# Nanobody mutations against a Fis family transcriptional regulator

Target, a Fis family transcriptional regulator from *Paraburkholderia caballeronis*: MSRKTRERRPGPARPPRTQGKSLLLPMAQSLAMQVSIDNHLTLEVLRRGAAESFHLASLRQATYFAMLLNAAGYGDARPGLFRETDDAITRCHASSEQTGIWRIDDDAFDLLCEVLTLHDRQLATVPMYGLMDATRKLQKAAQK

Starting nanobody, numbered sequentially: EVQLVESGGGLVQAGGSLRLSCVASGINFGLGFAAWYRQPPGNERDWVATINVYVTEYADSVKGRFTVSRDNAKNTLYLQMNSLEPEDTATYYCWDWAQQIWGQGTLVTVSS

Predicted starting complex, target first:
């Protein structure tokens, strides 16, 4: 016997009654704003060369999460955006490891601005079950 | 540069509780996809719990007994384990998705 809330895509059966969030609703707007501020601040710290390796890793994670949400139908990313961004992150990671200065160049900055702008829109509209599904896909990609 | 160090494992009787910690270095904000996994003796590593800025999720076998949390000020990930059972015996690892890095593990042994 199945739950009706599985309209077309996989997701949890139904929200817990005591959790205070519906799986059909987006995350709280204040939390979405906090995530956005943290991501854009991270981007600025990397632009200024005042970062550490985890700042770049954090933006790679956000890029992959945005890609998964976009592939699930949440977003309107232009073709090639995520590939170009991942390539740019990889280039900046390699150069930062050699220099010891964690920084991105102007091209990577522009690409990451595009991704984070998209991600801000995703967080405003994606239902919680969509976030849970994308998180599960990241779990399955846990490899060395 | 970045490393994860688990602690808090040990020997505990069934029904007891333990709190595991995973201290991260090289991470100032602690805003990632982080997870706890466990490897029972002679078995493969199994997913236990995930925390990120969006959601917290648990494996069915631990739901209601384990709680994952994060203290950003201390760059520390926690796993509170209650109502422990012998089947929970394993080496517990924390994992960070963004850095693709594992900790060294901490052994939890639950005796009857």
């Amino acid at each position: 016997m199945s739950r009706k809330t599985r309209e077309r895509r996989p997701g949890p059966a139904r929200p817990p009654r005591t959790q205070g969030k519906s799986l059909l609703l987006p995350m709280a707007q204040s939390l979405a704003m906090q995530v956005s501020i943290d991501n854009h601040l991270t981007l600025e710290v990397l632009r200024r060369g005042a970062a550490e390796s985890f700042h770049l890793a954090s933006l790679r994670q956000a890029t992959y999460f945005a890609m998964l949400l976009n592939a699930a139908g949440y977003g309107d990313a232009r073709p090639g955006l995520f590939r170009e961004t991942d390539d740019a992150i990889t280039r900046c990671h390699a150069s930062s490891e050699q220099t010891g200065i964690w920084r991105i160049d102007d091209d990577a900055f522009d690409l990451l601005c595009e991704v984070l702008t998209l991600h801000d829109r995703q967080l405003a509209t994606v239902p919680m079950y969509g976030l849970m599904d994308a998180t599960r896909k990241l779990q399955k990609a846990a490899q060395k | 540069e970045v490393q994860l160090v688990e602690s808090g494992g040990g020997l505990v009787q069934a029904g007891g509780s333990l709190r595991l910690s995973c201290v991260a270095s090289g991470i100032n904000f602690g805003l990632g996809f982080a997870a706890w996994y466990r490897q029972p003796p002679g078995n493969e590593r199994d997913w236990v719990a995930t925390i990120n800025v969006y959601v917290t999720e648990y494996a069915d076998s631990v739901k209601g007994r384990f709680t994952v949390s994060r203290d950003n000020a201390k760059n520390t990930l926690y796993l509170q384990m209650n109502s422990l059972e012998p089947e929970d015996t394993a080496t517990y690892y924390c994992w960070d998705w963004a850095q693709q890095i594992w900790g060294q593990g901490t052994l939890v042994t639950v005796s009857s």

All structures and outcomes below were predicted by computation, and none was measured in an experiment.

## Trial 1: V55G

Binder Val55, in CDR2, lay against target Met132 and Thr135. Its mutation to glycine was computed to be strongly unfavorable, and no reliable binding pose emerged. The starting design probably depended on valine to cover this largely nonpolar helical surface.

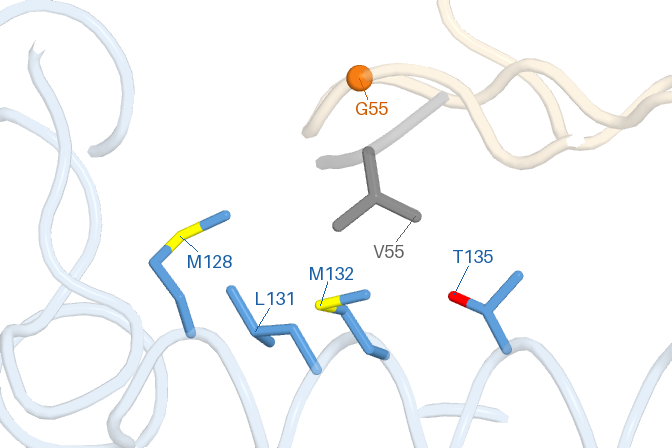
V55G laid onto the parent's pose near target Met128, Leu131, Met132 and Thr135, with the old side chain gray, the new one orange and target residues blue. The close-ups each come from a single predicted structure, whose polar contacts are dashed; the text goes by what most predictions agree on, which may be fewer bonds.

## Trial 2: T50K

Thr50 in the binder's CDR2 touched target Thr135 and hydrogen-bonded to Gln139. The lysine variant was predicted to bind more weakly. Both contacts survived in a shifted pose, but the new positive charge sat near target Arg136, making repulsion a likely cause.

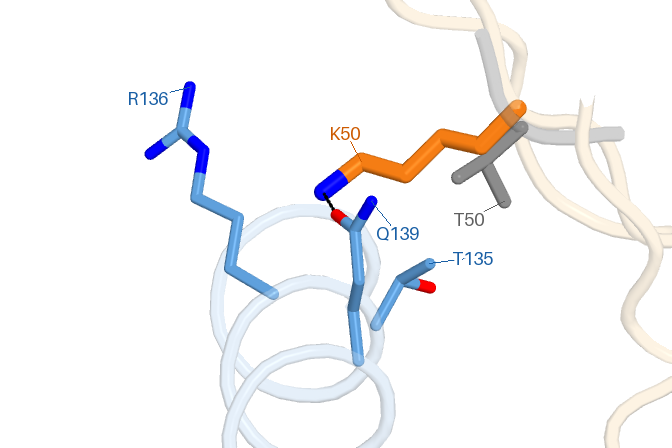
T50K with target Thr135, Arg136 and Gln139.

## Trial 3: W95F

Binder Trp95, in CDR3, rested on target Ala142. Phenylalanine came out level with the parent in the prediction and was not kept. The smaller ring still reached Ala142, suggesting that either aromatic residue could cover this small side chain.

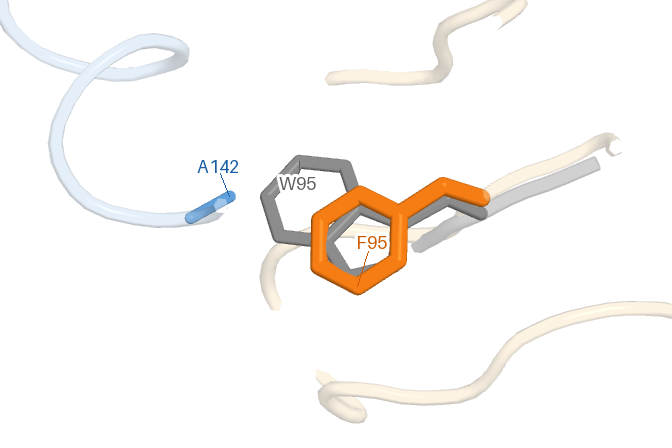
W95F beside target Ala142.

## Trial 4: G26F, F33H, V55F and A98G

In the binder's CDR1, Gly26 had no stable contact, while Phe33 touched target Thr135 and Leu138 and made a backbone hydrogen bond to Gln61. Binder Val55 met target Met132 and Thr135, and binder Ala98 met target Ala57 and Gln61. Together, the mutations were expected to leave affinity about unchanged, and they were dropped.

In a shifted pose, binder Phe26 reached target Phe54, and binder Phe55 added target Met128 and Leu131. Binder His33 and Gly98 both made backbone hydrogen bonds to target Gln61, but binder Tyr54 lost its bond to target His119. Gains and losses may have canceled.

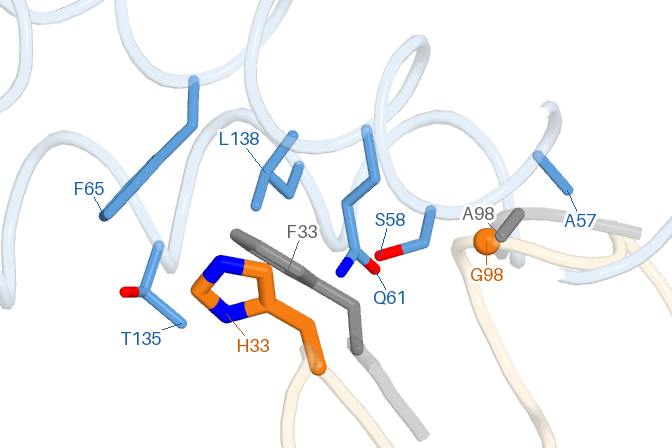
F33H and A98G with target Ala57, Ser58, Gln61, Phe65, Thr135 and Leu138.

## Trial 5: N52T

Asn52 of the binder's CDR2 formed a hydrogen bond with target Thr135. Threonine came out ahead in the prediction, and this variant became the parent. Thr52 only grazed target Phe65 and Thr135, so the benefit was probably indirect: binder Tyr37, in the framework, gained a hydrogen bond to target Gln139, and binder Val55 reached target Met128.

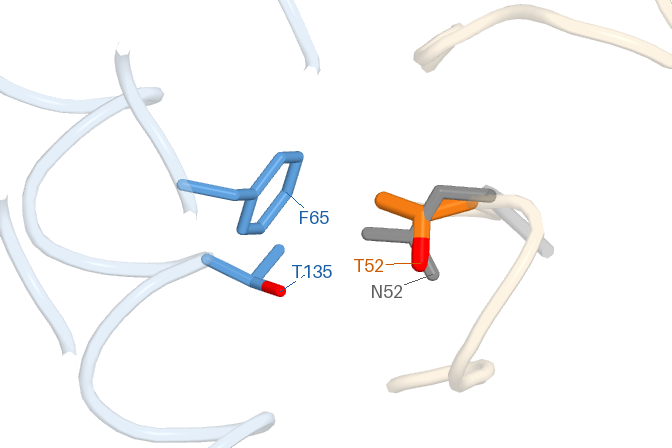
N52T with target Phe65 and Thr135.

## Trial 6: E57W

Binder Glu57, in CDR2, contacted target Met132 and formed a salt bridge with Arg136. Tryptophan was expected to enhance affinity and was carried forward. The pose shifted, and the indole lay against the same two residues. Covering methionine and the aliphatic part of arginine may have been worth more than the ion pair, which competes with water.

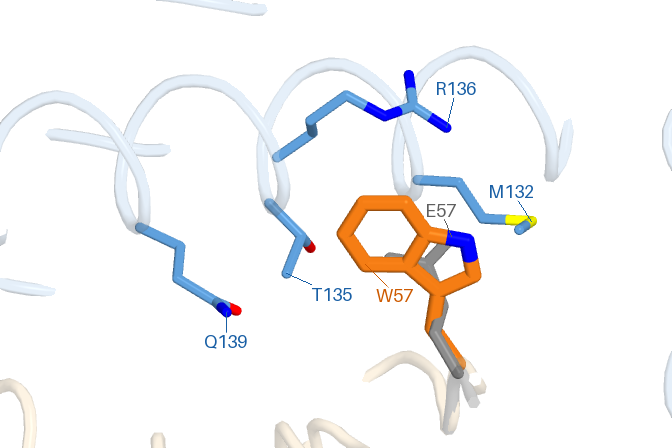
E57W with target Met132, Thr135, Arg136 and Gln139.

## Trial 7: Y54E

The binder's CDR2 residue Tyr54 sat among target Met27, Phe65, Leu123 and Leu131 and hydrogen-bonded to His119. With glutamate there, the nanobody was predicted to bind far more weakly and had no dependable pose. The mutation likely removed an aromatic anchor while offering a charge to a mostly hydrophobic pocket.

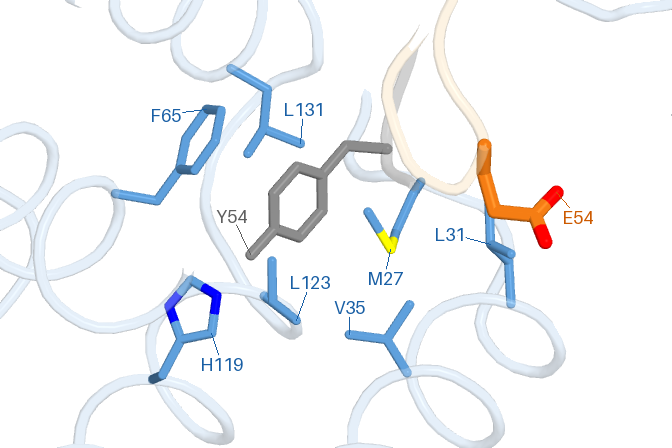
Y54E laid onto the parent's pose among target Met27, Leu31, Val35, Phe65, His119, Leu123 and Leu131.

## Trial 8: G32T, V55G, W57L and W97L

Binder Gly32 brushed target Gln61, and binder Val55 touched target Met128 and Met132. Binder Trp57 covered target Met132 and Arg136, while Trp97 in CDR3 met target Gln61, Tyr64 and Leu138. This combination fell far behind the parent in the prediction.

The pose moved, leaving binder Thr32 with only a light contact and Gly55 with no stable one. Binder Leu57 exchanged target Arg136 for Thr135, and binder Leu97 lost target Tyr64. Shrinking three hydrophobic side chains at once plausibly cost too much packing, although no single mutation could be blamed.

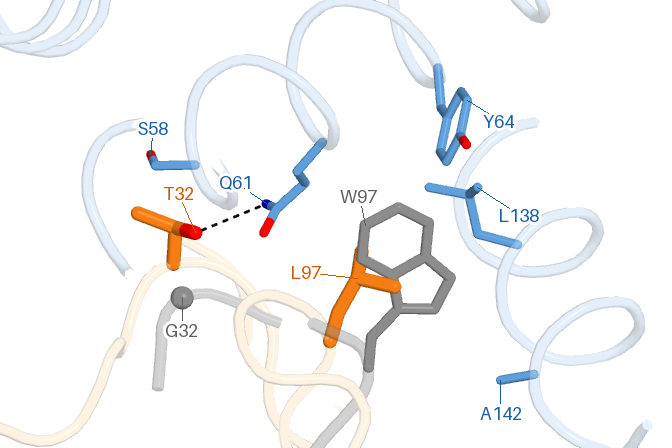
W97L and G32T with target Ser58, Gln61, Tyr64, Leu138 and Ala142.

## Trial 9: N28Y

Binder Asn28, in CDR1, touched target Phe54 and hydrogen-bonded to target Glu52. Tyrosine was expected to reduce affinity. It retained Phe54 but lost Glu52, so in this pose the ring apparently did not make up for the polar contact.

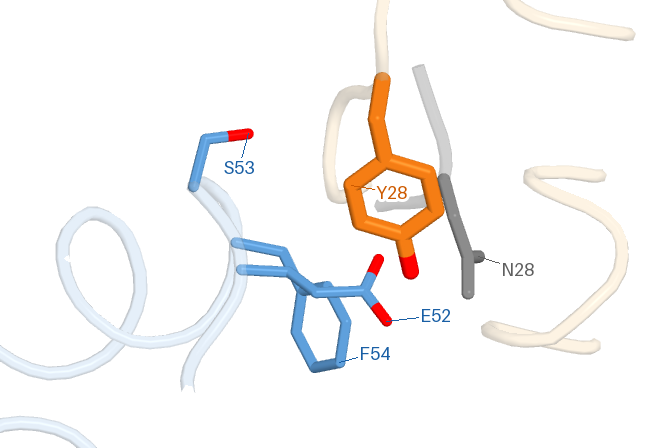
N28Y with target Glu52, Ser53 and Phe54.

## Trial 10: N28S, G30V, Y54P and V55T

Binder Asn28 engaged target Glu52 and Phe54, and binder Gly30 skimmed the latter. Binder Tyr54 occupied the pocket at target His119, and binder Val55 met target Met128 and Met132. The set was computed to be highly unfavorable, with no credible pose. Losing Tyr54 was a likely contributor, given trial 7, but the effects could not be separated.

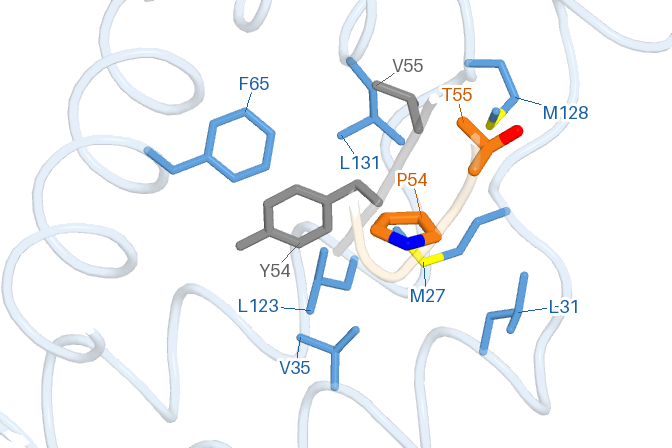
Y54P and V55T with target Met27, Leu31, Val35, Phe65, Leu123, Met128 and Leu131.

## Trial 11: F29L, G32T, F33L and V53A

Binder Phe29 rested on target Phe54, and binder Gly32 brushed target Gln61. Binder Phe33 spanned target Gln61, Phe65, Thr135, Leu138 and Gln139, while binder Val53 grazed target Leu31 and Val35. The variant came out behind in the prediction.

In a shifted pose, binder Thr32 and the Leu33 backbone hydrogen-bonded to target Gln61, and binder Ala53 remained marginal. However, binder Leu29 made no stable contact, Leu33 covered less surface, and binder Tyr54 lost target His119. Together, these losses may have outweighed the gains.

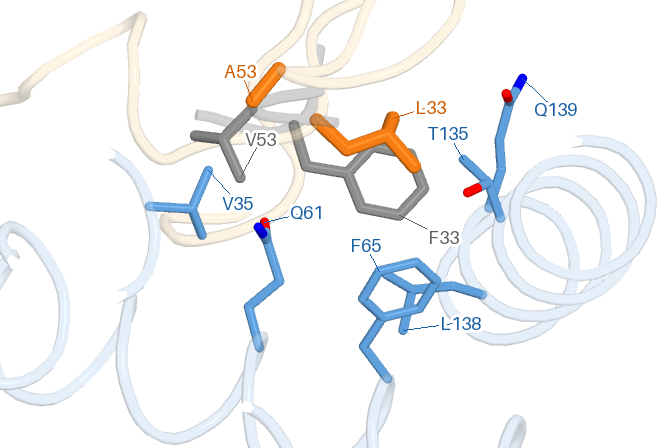
F33L and V53A with target Val35, Gln61, Phe65, Thr135, Leu138 and Gln139.

## Trial 12: V55G

Binder Val55 touched target Met128 and Met132 in a parent that now carried N52T and E57W. Here glycine was computed to be favorable, and it was kept.

Gly55 only skimmed target Gln19, but the pose shifted so that binder Trp57 reached target Leu131 and binder Val53 and Tyr54 met target Val35. Trp57 may have taken over valine's role on this helix. That would fit trials 1 and 8, where glycine was paired with glutamate or leucine at position 57.

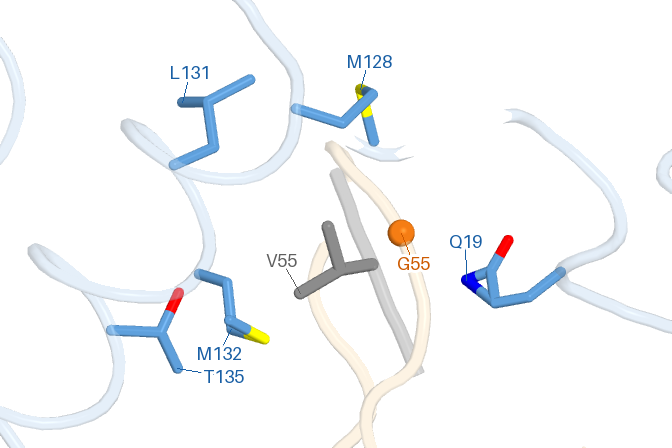
V55G with target Gln19, Met128, Leu131, Met132 and Thr135.

## Trial 13: N28T, L31Y, G32T and F33L

All four mutations lay in the binder's CDR1. Asn28 and Leu31 touched target Phe54, and Gly32 brushed target Gln61. Binder Phe33 made a backbone hydrogen bond to that glutamine and also contacted target Phe65, Thr135, Leu138 and Gln139. The variant was predicted to bind more tightly and became the parent.

The pose shifted again. Binder Thr28 kept target Phe54, binder Tyr31 grazed target Gln61, and binder Thr32 settled against target Ala57, Ser58 and Gln61. Binder Leu33 retained the backbone bond and target Gln139. In CDR3, Trp95 gained target Gln143 and Trp97 gained target Arg60. Better seating of both loops was a plausible explanation, but no mutation earned individual credit, and G32T and F33L had also appeared in the unfavorable set of trial 11.

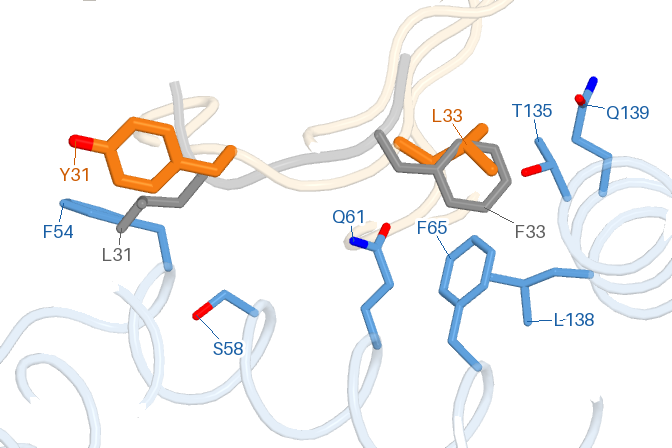
F33L and L31Y with target Phe54, Ser58, Gln61, Phe65, Thr135, Leu138 and Gln139.

## Trial 14: T56S

Binder Thr56, in CDR2, had no lasting contact with the target. Serine was computed to be neutral and was not retained. It also stayed off the target, which probably explained the tolerance, although binder Tyr54 picked up target Val35.

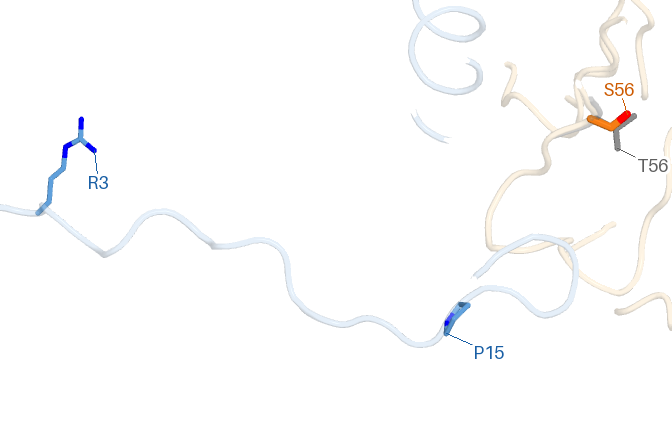
T56S with target Arg3 and Pro15.

## Trial 15: I51L

Ile51 in the binder's CDR2 made no stable target contact. Leucine was expected to have little effect on affinity, and the parent was kept. The new side chain likewise stayed out of the interface.

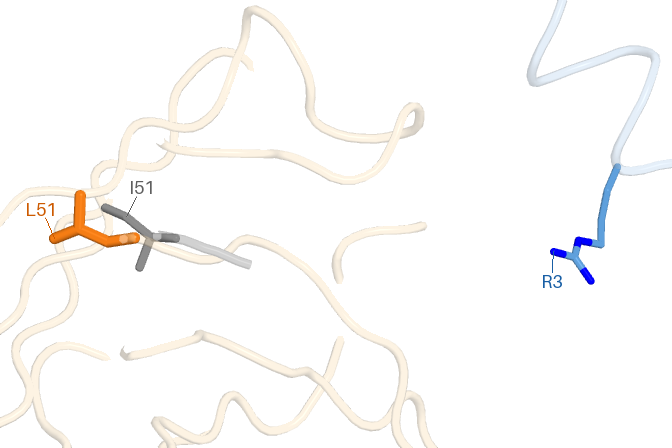
I51L with target Arg3.

## Trial 16: I51F

The same noncontacting binder residue, Ile51, was replaced with phenylalanine. The prediction put this variant about even with the parent, which was retained. The ring did not engage the target, and new contacts from binder Tyr31 to target Ser58 and Gln61 and from binder Leu33 to target Phe65 brought no evident benefit.

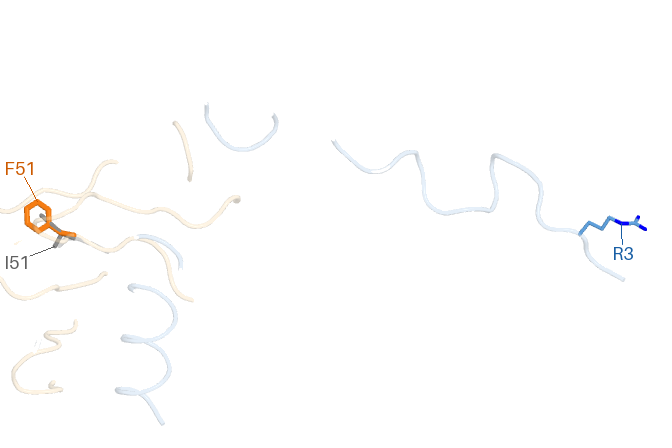
I51F with target Arg3.

## The final design and the target's preferences

The best design came from trial 13 and carried N28T, L31Y, G32T, F33L, N52T, V55G and E57W. It came out far ahead of the start in the prediction, with a confidently modelled interface.

Final sequence: EVQLVESGGGLVQAGGSLRLSCVASGITFGYTLAAWYRQPPGNERDWVATITVYGTWYADSVKGRFTVSRDNAKNTLYLQMNSLEPEDTATYYCWDWAQQIWGQGTLVTVSS

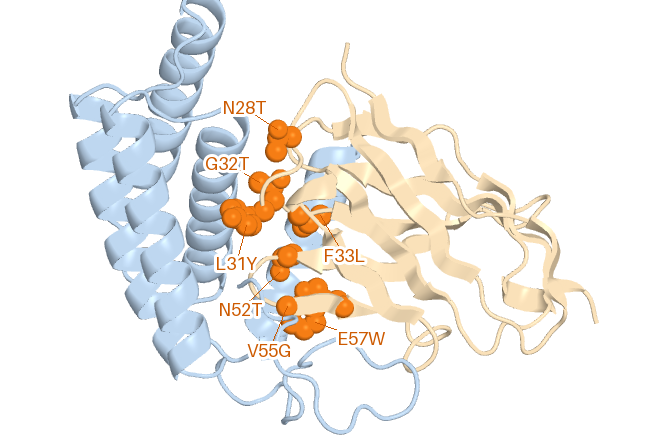
The final complex, with the target pale blue, the binder pale orange and side chains that differ from the start as orange spheres.

The predictions favored two aromatic anchors in CDR2: Tyr54 in the pocket of target Met27, Phe65, His119, Leu123 and Leu131, and Trp57 across target Met128, Leu131, Met132 and Thr135. Glycine at binder position 55 helped only in a design carrying Trp57.

Around target Gln61, the favored design placed Thr32, the backbone of residue 33 and Trp97, which also covered target Arg60, Tyr64 and Leu138. Binder Thr28 met target Phe54, and an aromatic residue at position 95 suited target Ala142. Neutral polar groups on binder Tyr37 and Thr50 hydrogen-bonded to target Gln139, with threonine preferred over asparagine at nearby binder position 52. Binder positions 51 and 56 tolerated the substitutions tried.

The predictions argued against a negative charge at binder position 54, a positive charge at position 50 near target Arg136, tyrosine at position 28, and shrinking positions 55, 57 and 97 together.